Binder design against a DUF4242 domain-containing protein

The target is a DUF4242 domain-containing protein from Cyanobacteriota, or possibly one domain of it. All structures and binding effects described here are computed rather than measured, and the predictions may be mistaken.

Target sequence: MALIVVETTYNPPIDQALWDELVERSAPCMTERNIVWKRTYLSRDRTRSICELEAADADTVRAAYQKGKVPYDQIWSANLIETLSAPINAL

Starting design, an 88-residue minibinder: HLELEEAVIRMWLSSGKAGERVFTGADLMNKHGPNYGPYIMQWVSKNGSPEDAARIRADLLRAWEEEVRPKRRAYRALREAERAAAAQ

Folding the sequences together gives this model.
């Protein structure tokens, strides 16, 4: 399994109703493909989102978004780099 | 601790082995949200057989289309109608 990042821009800004519809469209596609939604960062003006998913690869996620007609700008695989303590003082 | 959810999933895995039982996938997705299916599949892939995983995935997809999606669409339509009435 790999970490996959999805970047999406919303114009107009996404409201709760459209968000719920996109979640509904994606749910069966993600169950079919073993894609786990970990978290989403939504900008405060609701014009951009960064979704973090766990899946086999980016192509698997792209297929799910295309099948569910869920918008996206970019989808790419990533390595997670975390800081567990203050970087300057911990290193 | 995920004791309750794991216990429900373990009962679900055992239902086909202990006899014909009602599948509870719709209840879990209604309670936790429509994206709970993949969390169930992740657990089943680690703790169940390939046969269990195939059965549970098929049951989740059926439950979504037949039980969860229609209920969500009906609820959303009701909420929209209530909002329209309140705006008059």

The binder meets the target in two main places. Its third helix and the preceding loop cover a largely nonpolar patch: binder Pro34 lies against target Val23, binder Asn35 against target Trp37, and binder Pro38 among target Met30, Thr31, Ile35 and Val36. Binder Tyr39 rests on Val36 of a target strand and hydrogen-bonds to the backbone of the adjacent Trp37.

The binder's fourth helix follows a target helix. Binder Arg57 hydrogen-bonds to target Asn34 and the Thr31 backbone, while binder Leu60, Leu61 and Trp64 together cover target Glu24, Pro28, Thr31 and Glu32. Farther along, binder Arg72, Arg73 and Arg76 form salt bridges with target Glu24, and Arg76 also reaches target Glu21.

1. Q42R+R72Y+R73E is expected to be a much weaker binder than the starting design, which is the running best. Binder Arg72 and Arg73 both give up the positive charge that pairs with target Glu24, and Glu73 plausibly adds repulsion. Binder Gln42 only grazes target Val36 and Glu54 beforehand. The variant cannot be placed reliably, so its new contacts are unknown.

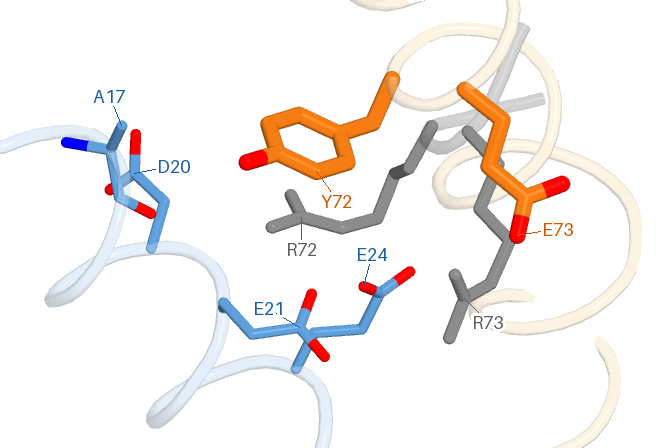
R72Y and R73E near target Asp20, Glu21 and Glu24, with the variant laid onto the earlier pose, old side chains gray, new ones orange and target residues blue. Each close-up shows one of several predicted models, with close polar atoms joined by dashes; a bond that most other predictions lack is treated as absent in the text.

2. With N35Y+P38L+Y39M, predicted affinity is much lower. These substitutions rebuild much of the binder surface facing target Met30, Thr31 and Ile35 through Trp37, and no dependable binding arrangement emerges. The new side chains all offer nonpolar surface, which suggests that this patch also demands a particular shape.

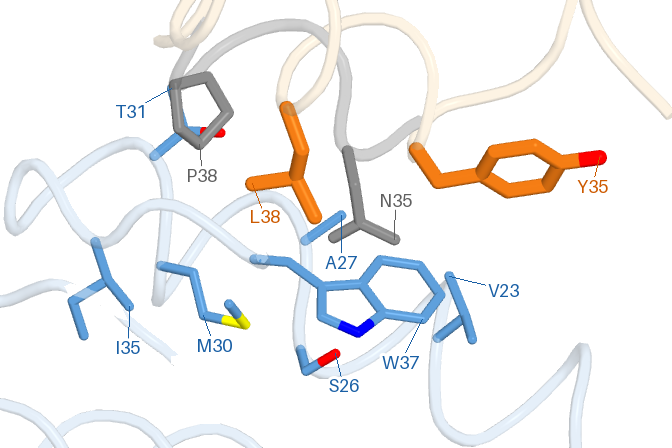
P38L and N35Y beside target Val23, Met30, Thr31, Ile35 and Trp37.

3. P38T+W64Y gives lower predicted affinity. In the running best, binder Pro38 nestles by target Met30 and Ile35, and binder Trp64 covers target Glu24 and Pro28. Branched threonine may fit poorly, or tyrosine's smaller ring may cover too little, but the variant's placement is uncertain and the effects cannot be separated.

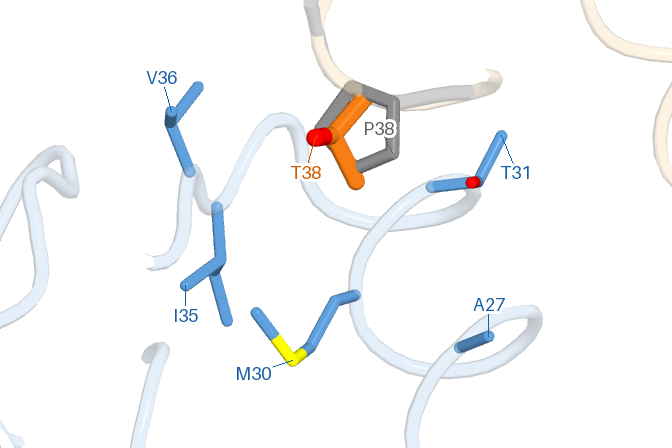
P38T among target Met30, Thr31, Ile35 and Val36.

4. Q42F is expected to make a weaker binder. Binder Gln42, in the third helix, lightly brushes target Val36 and Glu54. Phenylalanine is bulkier and lacks glutamine's hydrogen-bonding amide, so it may suit this partly charged edge less well. No trustworthy model of the complex is available to check that inference.

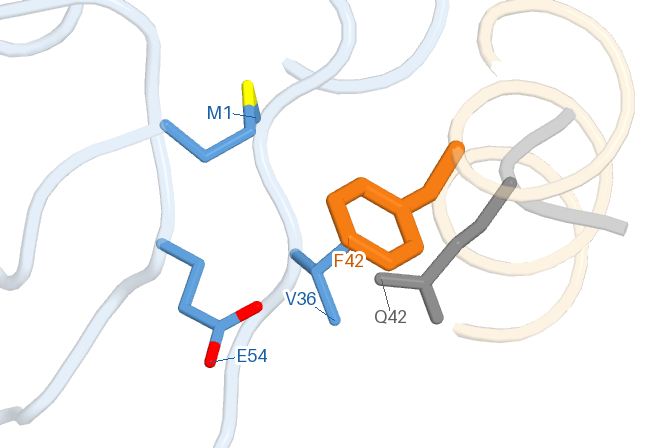
Q42F near target Met1, Val36 and Glu54.

5. Predicted affinity is far lower for N35G+L61M+R73A. The binder loses the Asn35 side chain beside target Trp37 and the Arg73 charge beside target Glu24, while Leu61, over target Pro28, Thr31 and Glu32, becomes a more flexible methionine. Any of these could contribute, and the new interface remains unresolved.

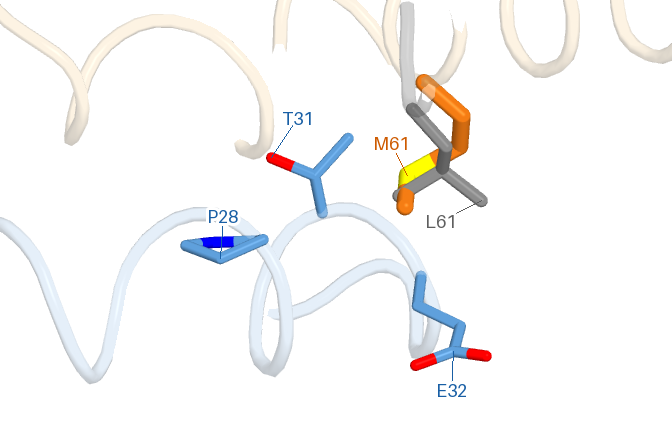
L61M against target Pro28, Thr31 and Glu32.

6. L61F alone is expected to be a much weaker binder. Binder Leu61 sits where the fourth helix meets target Pro28, Thr31 and Glu32. Phenylalanine keeps the position hydrophobic, yet the variant finds no convincing fit. A likely reading is that the space between the helices accommodates leucine better than a broad, rigid ring.

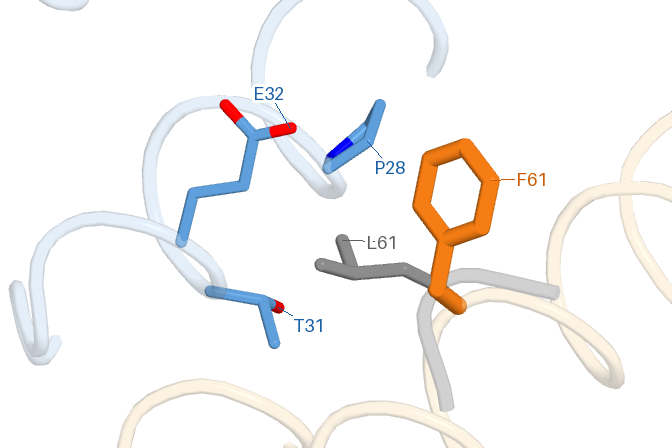
L61F with target Pro28, Thr31 and Glu32.

7. For P34A, predicted affinity is lower. Binder Pro34 touches target Val23 and, like any proline, restricts its own backbone. Alanine offers less surface and more freedom, so it could loosen either the contact or the loop. The modelled complex is too uncertain to say which.

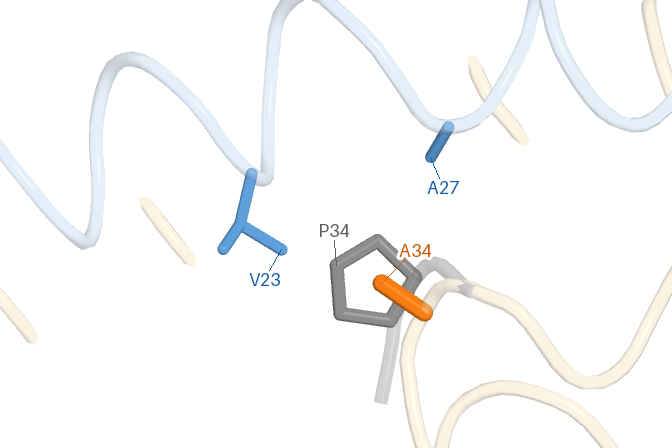
P34A near target Val23 and Ala27.

8. L60H+R72K is expected to be a far weaker binder. Histidine puts a polar ring where binder Leu60 meets target Thr31. Lysine retains the charge that binder Arg72 presents to target Glu24, though with different reach and hydrogen-bonding geometry. The histidine is the larger chemical departure, but neither substitution is tried alone, and their contacts cannot be established.

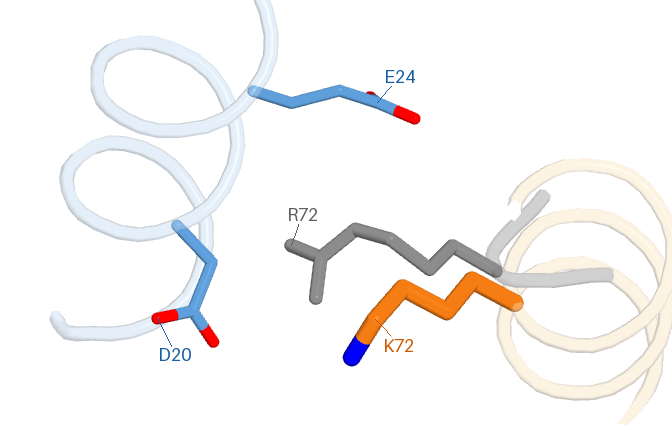
R72K near target Asp20 and Glu24, with the variant superimposed on the earlier pose.

9. R57S+R76V leaves predicted affinity much lower. Serine is probably too short to reproduce binder Arg57's hydrogen bonds to target Thr31 and Asn34, and valine cannot replace binder Arg76's salt bridges to target Glu21 and Glu24. With widely separated polar contacts of the fourth helix altered together, the variant has no well-defined position on the target.

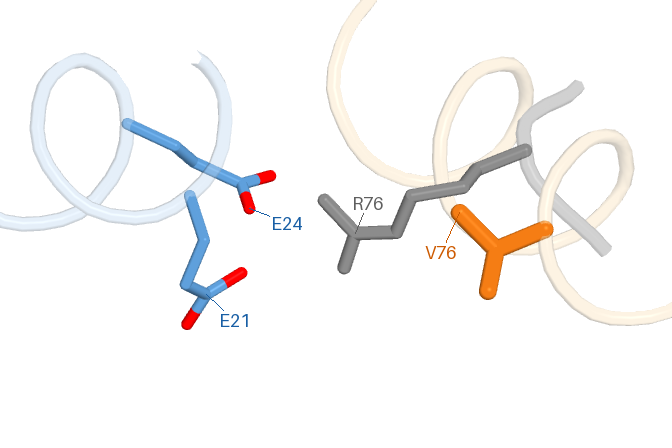
R76V beside target Glu21 and Glu24, with the variant overlaid on the earlier pose.

10. N35L+R72W is expected to be a stronger binder. Where binder Asn35 touches only target Trp37, leucine also reaches Val23, Ser26, Ala27 and Met30, a mostly nonpolar surface that matches its chemistry. Binder Trp72 gives up a salt bridge but lies across target Asp20, Val23 and Glu24 and hydrogen-bonds to the Asp20 backbone. Binder Arg69 now pairs with target Glu24, perhaps compensating for the lost charge, and binder Arg57 and Arg73 settle against target Glu32 and Glu24, respectively. This round does not divide the credit, and both substitutions enter the running best.

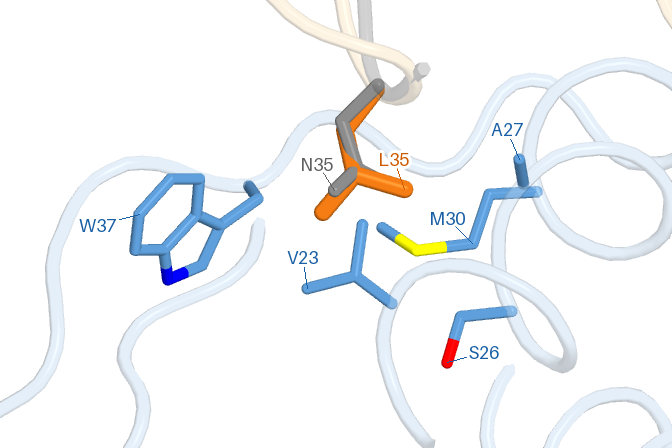
N35L among target Val23, Ser26, Ala27, Met30 and Trp37.

11. Adding P34D+Q42W makes predicted affinity much lower than that of the new running best. Aspartate brings a charge to where binder Pro34 meets nonpolar target Val23. Binder Gln42, which by now rests on target Val36 and hydrogen-bonds to Glu54, becomes a large aromatic. Both are plausible mismatches, although the variant yields no reliable structure of the complex.

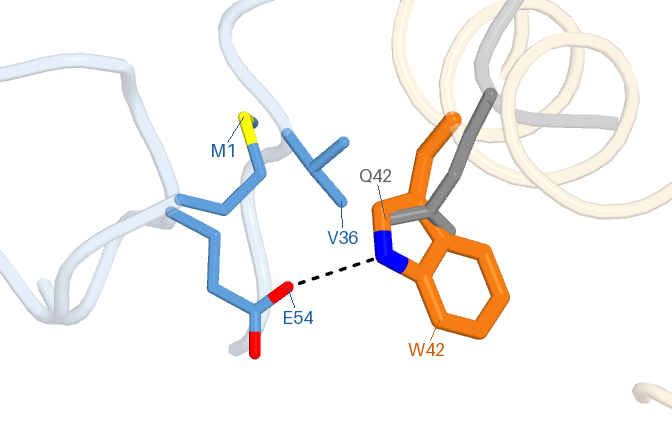
Q42W beside target Met1, Val36 and Glu54.

12. R57Y is expected to produce a much weaker binder. Binder Arg57 lies along target Glu32 and hydrogen-bonds to Asn34 and the Thr31 backbone, near the end of the target helix. Arginine is well suited to the exposed carbonyl oxygens typical of such helix ends. Tyrosine probably cannot reproduce that network, though where this variant would sit is unclear.

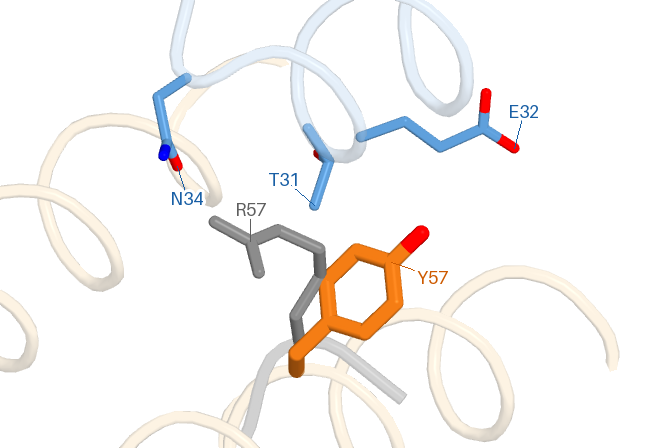
R57Y near target Thr31, Glu32 and Asn34.

13. With P38S, predicted affinity is higher. Binder Ser38 keeps proline's contact with target Met30, lets go of Thr31 and Val36, and hydrogen-bonds to the target's Ile35 backbone. Other hydrogen bonds appear, from binder Gln42 to the target Asn34 backbone, binder Ser45 to target Asn34, and binder Arg79 to target Gln16. These gains seem to outweigh binder Leu35's lost contact with target Met30 and binder Gln42's lost bond to target Glu54. Ser38 is carried forward.

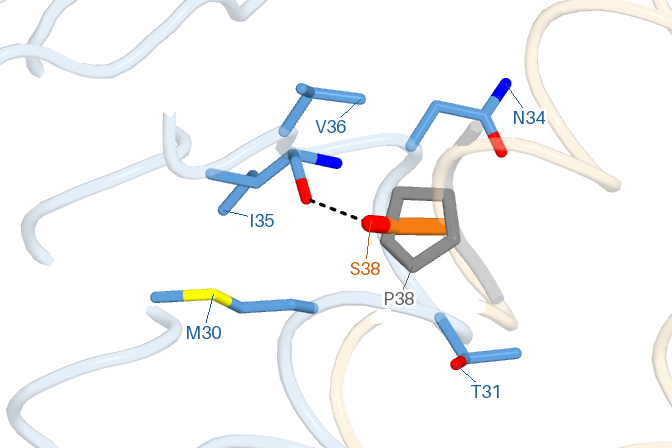
P38S with target Met30, Thr31, Asn34, Ile35 and Val36.

14. M41R+L61F+R69Y is expected to be a far weaker binder. Binder Met41, which only skims target Thr31 and Asn34, gains a charge, while binder Arg69 loses the one it presents to target Glu24. L61F, facing target Pro28, Thr31 and Glu32, is a suspect after round 6. Without a credible bound arrangement, however, the other substitutions cannot be cleared.

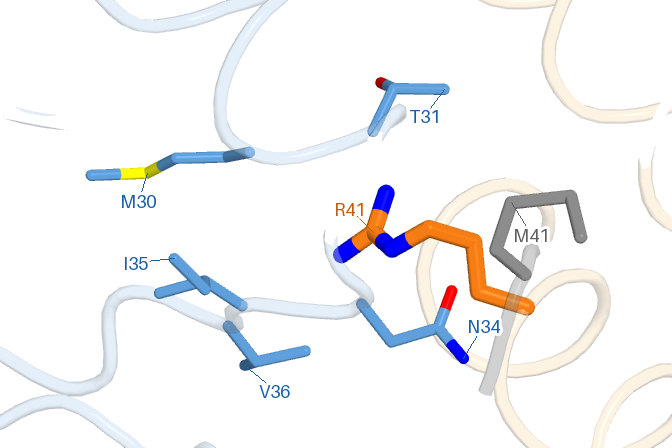
M41R near target Thr31 and Asn34, with the variant placed on the earlier pose.

15. L35N, a return to the starting residue, gives lower predicted affinity. Binder Leu35 now contacts target Ala27 and Trp37, and asparagine retains only Trp37. Binder Arg57 also loses its hydrogen bond to the target Thr31 backbone. This isolated reversal suggests that leucine's extra nonpolar coverage is useful in the running best.

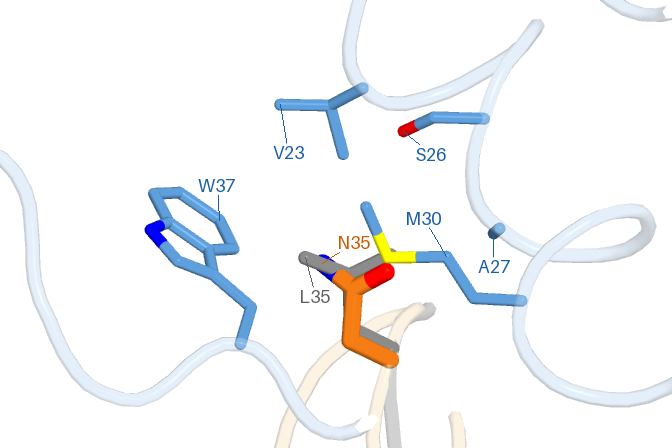
L35N beside target Val23, Ala27, Met30 and Trp37.

16. G25A+L35N is expected to be a weaker binder too. Binder position 25, in the second helix, makes no persistent contact with the target as either glycine or alanine. The losses repeat those of the previous round, at target Ala27 and the Thr31 backbone, so the added methyl group offers no evident rescue.

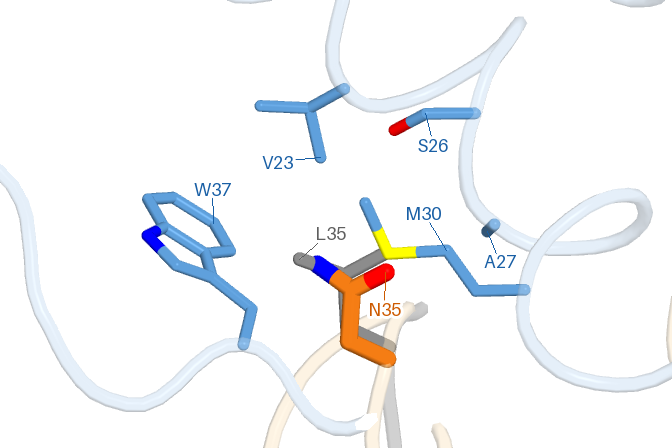
L35N with target Ser26, Ala27, Met30 and Trp37.

17. For M41H+R76H, predicted affinity is much lower. Binder Met41 is marginal to the interface, whereas binder Arg76 lies against target Asp20 and Glu21 and forms salt bridges with Glu21 and Glu24. Histidine is shorter and mostly uncharged at neutral pH, making position 76 the likelier cause. That remains an inference, since the substitutions come together and the new contacts are undetermined.

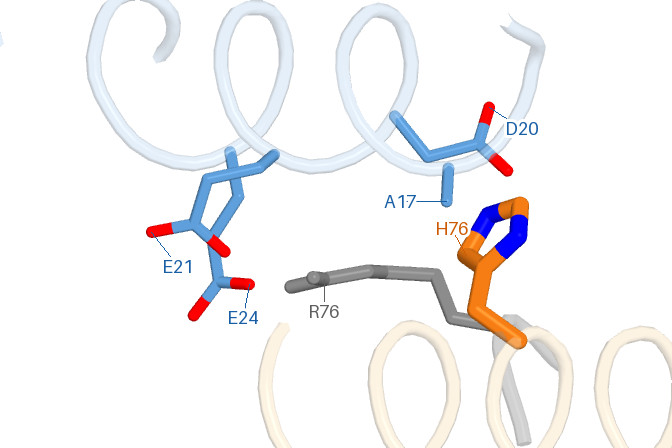
R76H near target Ala17, Asp20, Glu21 and Glu24.

18. M29F+L35N+D59E is expected to be a stronger binder, and all three substitutions are kept. Binder Phe29 reaches from the second helix to target Val23, where methionine has no lasting contact. Binder Asn35 leaves target Ala27 but touches Val36 and Trp37 and hydrogen-bonds to the Trp37 backbone. Binder Tyr36 now covers target Ala27 and Thr31, binder Pro34 gains target Trp37, and binder Ser38 loses target Met30. Binder position 59 has no stable target contact before or after. Given rounds 15 and 16, asparagine's value seems to depend on its companions. Phe29 may help reseat the loop, but no variant separates it from Glu59.

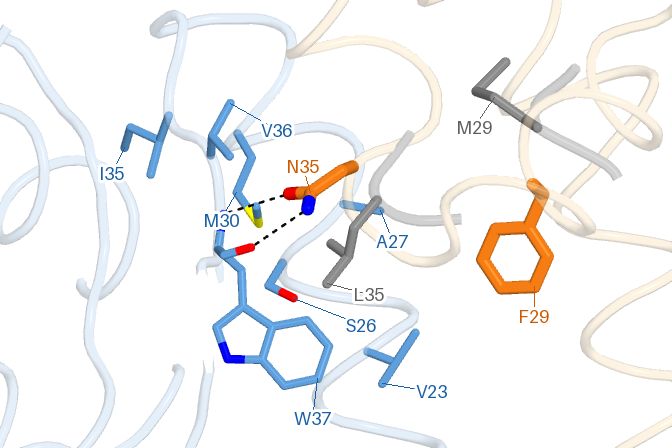
L35N and M29F among target Val23, Ala27, Met30, Val36 and Trp37.

The overall best is the design from round 18, whose predicted affinity is much higher than that of the start and whose interface is modelled with confidence. It carries M29F+P38S+D59E+R72W, with binder position 35 back at its original asparagine.

Final design: HLELEEAVIRMWLSSGKAGERVFTGADLFNKHGPNYGSYIMQWVSKNGSPEDAARIRAELLRAWEEEVRPKWRAYRALREAERAAAAQ

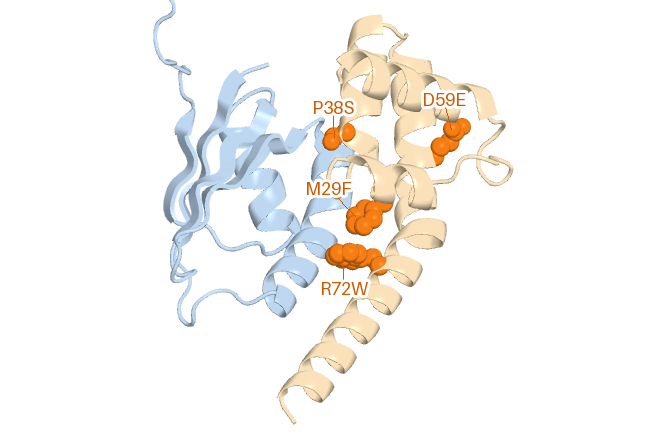
The whole final complex, with the target pale blue, the binder pale orange and side chains that differ from the start as orange spheres.

Along the target helix, the predictions favor a binder that combines positive charge with well-fitted nonpolar side chains. Binder Arg69, Arg73, Arg76 and Arg79 meet the acidic patch of target Asp20, Glu21 and Glu24, while position 72 can trade its charge for tryptophan's broad surface and hydrogen bond. Binder Leu60, Leu61 and Trp64 cover the stretch around target Pro28 and Thr31, and binder Arg57 supplies a long hydrogen-bond donor at the helix end.

At the target's loop and strand, from Asn34 to Trp37, the predictions favor modestly sized polar residues that bond to backbone: binder Ser38, Gln42 and, alongside Phe29 and Glu59, Asn35. Without those companions, leucine is preferred at 35. Binder Phe29, Pro34, Tyr36 and Tyr39 provide the surrounding nonpolar contact.

The clearest things to avoid, each lowering predicted affinity on its own, are tyrosine at binder position 57, phenylalanine at 61 or 42, and alanine at 34. Removing the positive charge at 73 or 76 also looks unfavorable, though that evidence comes only from combined substitutions.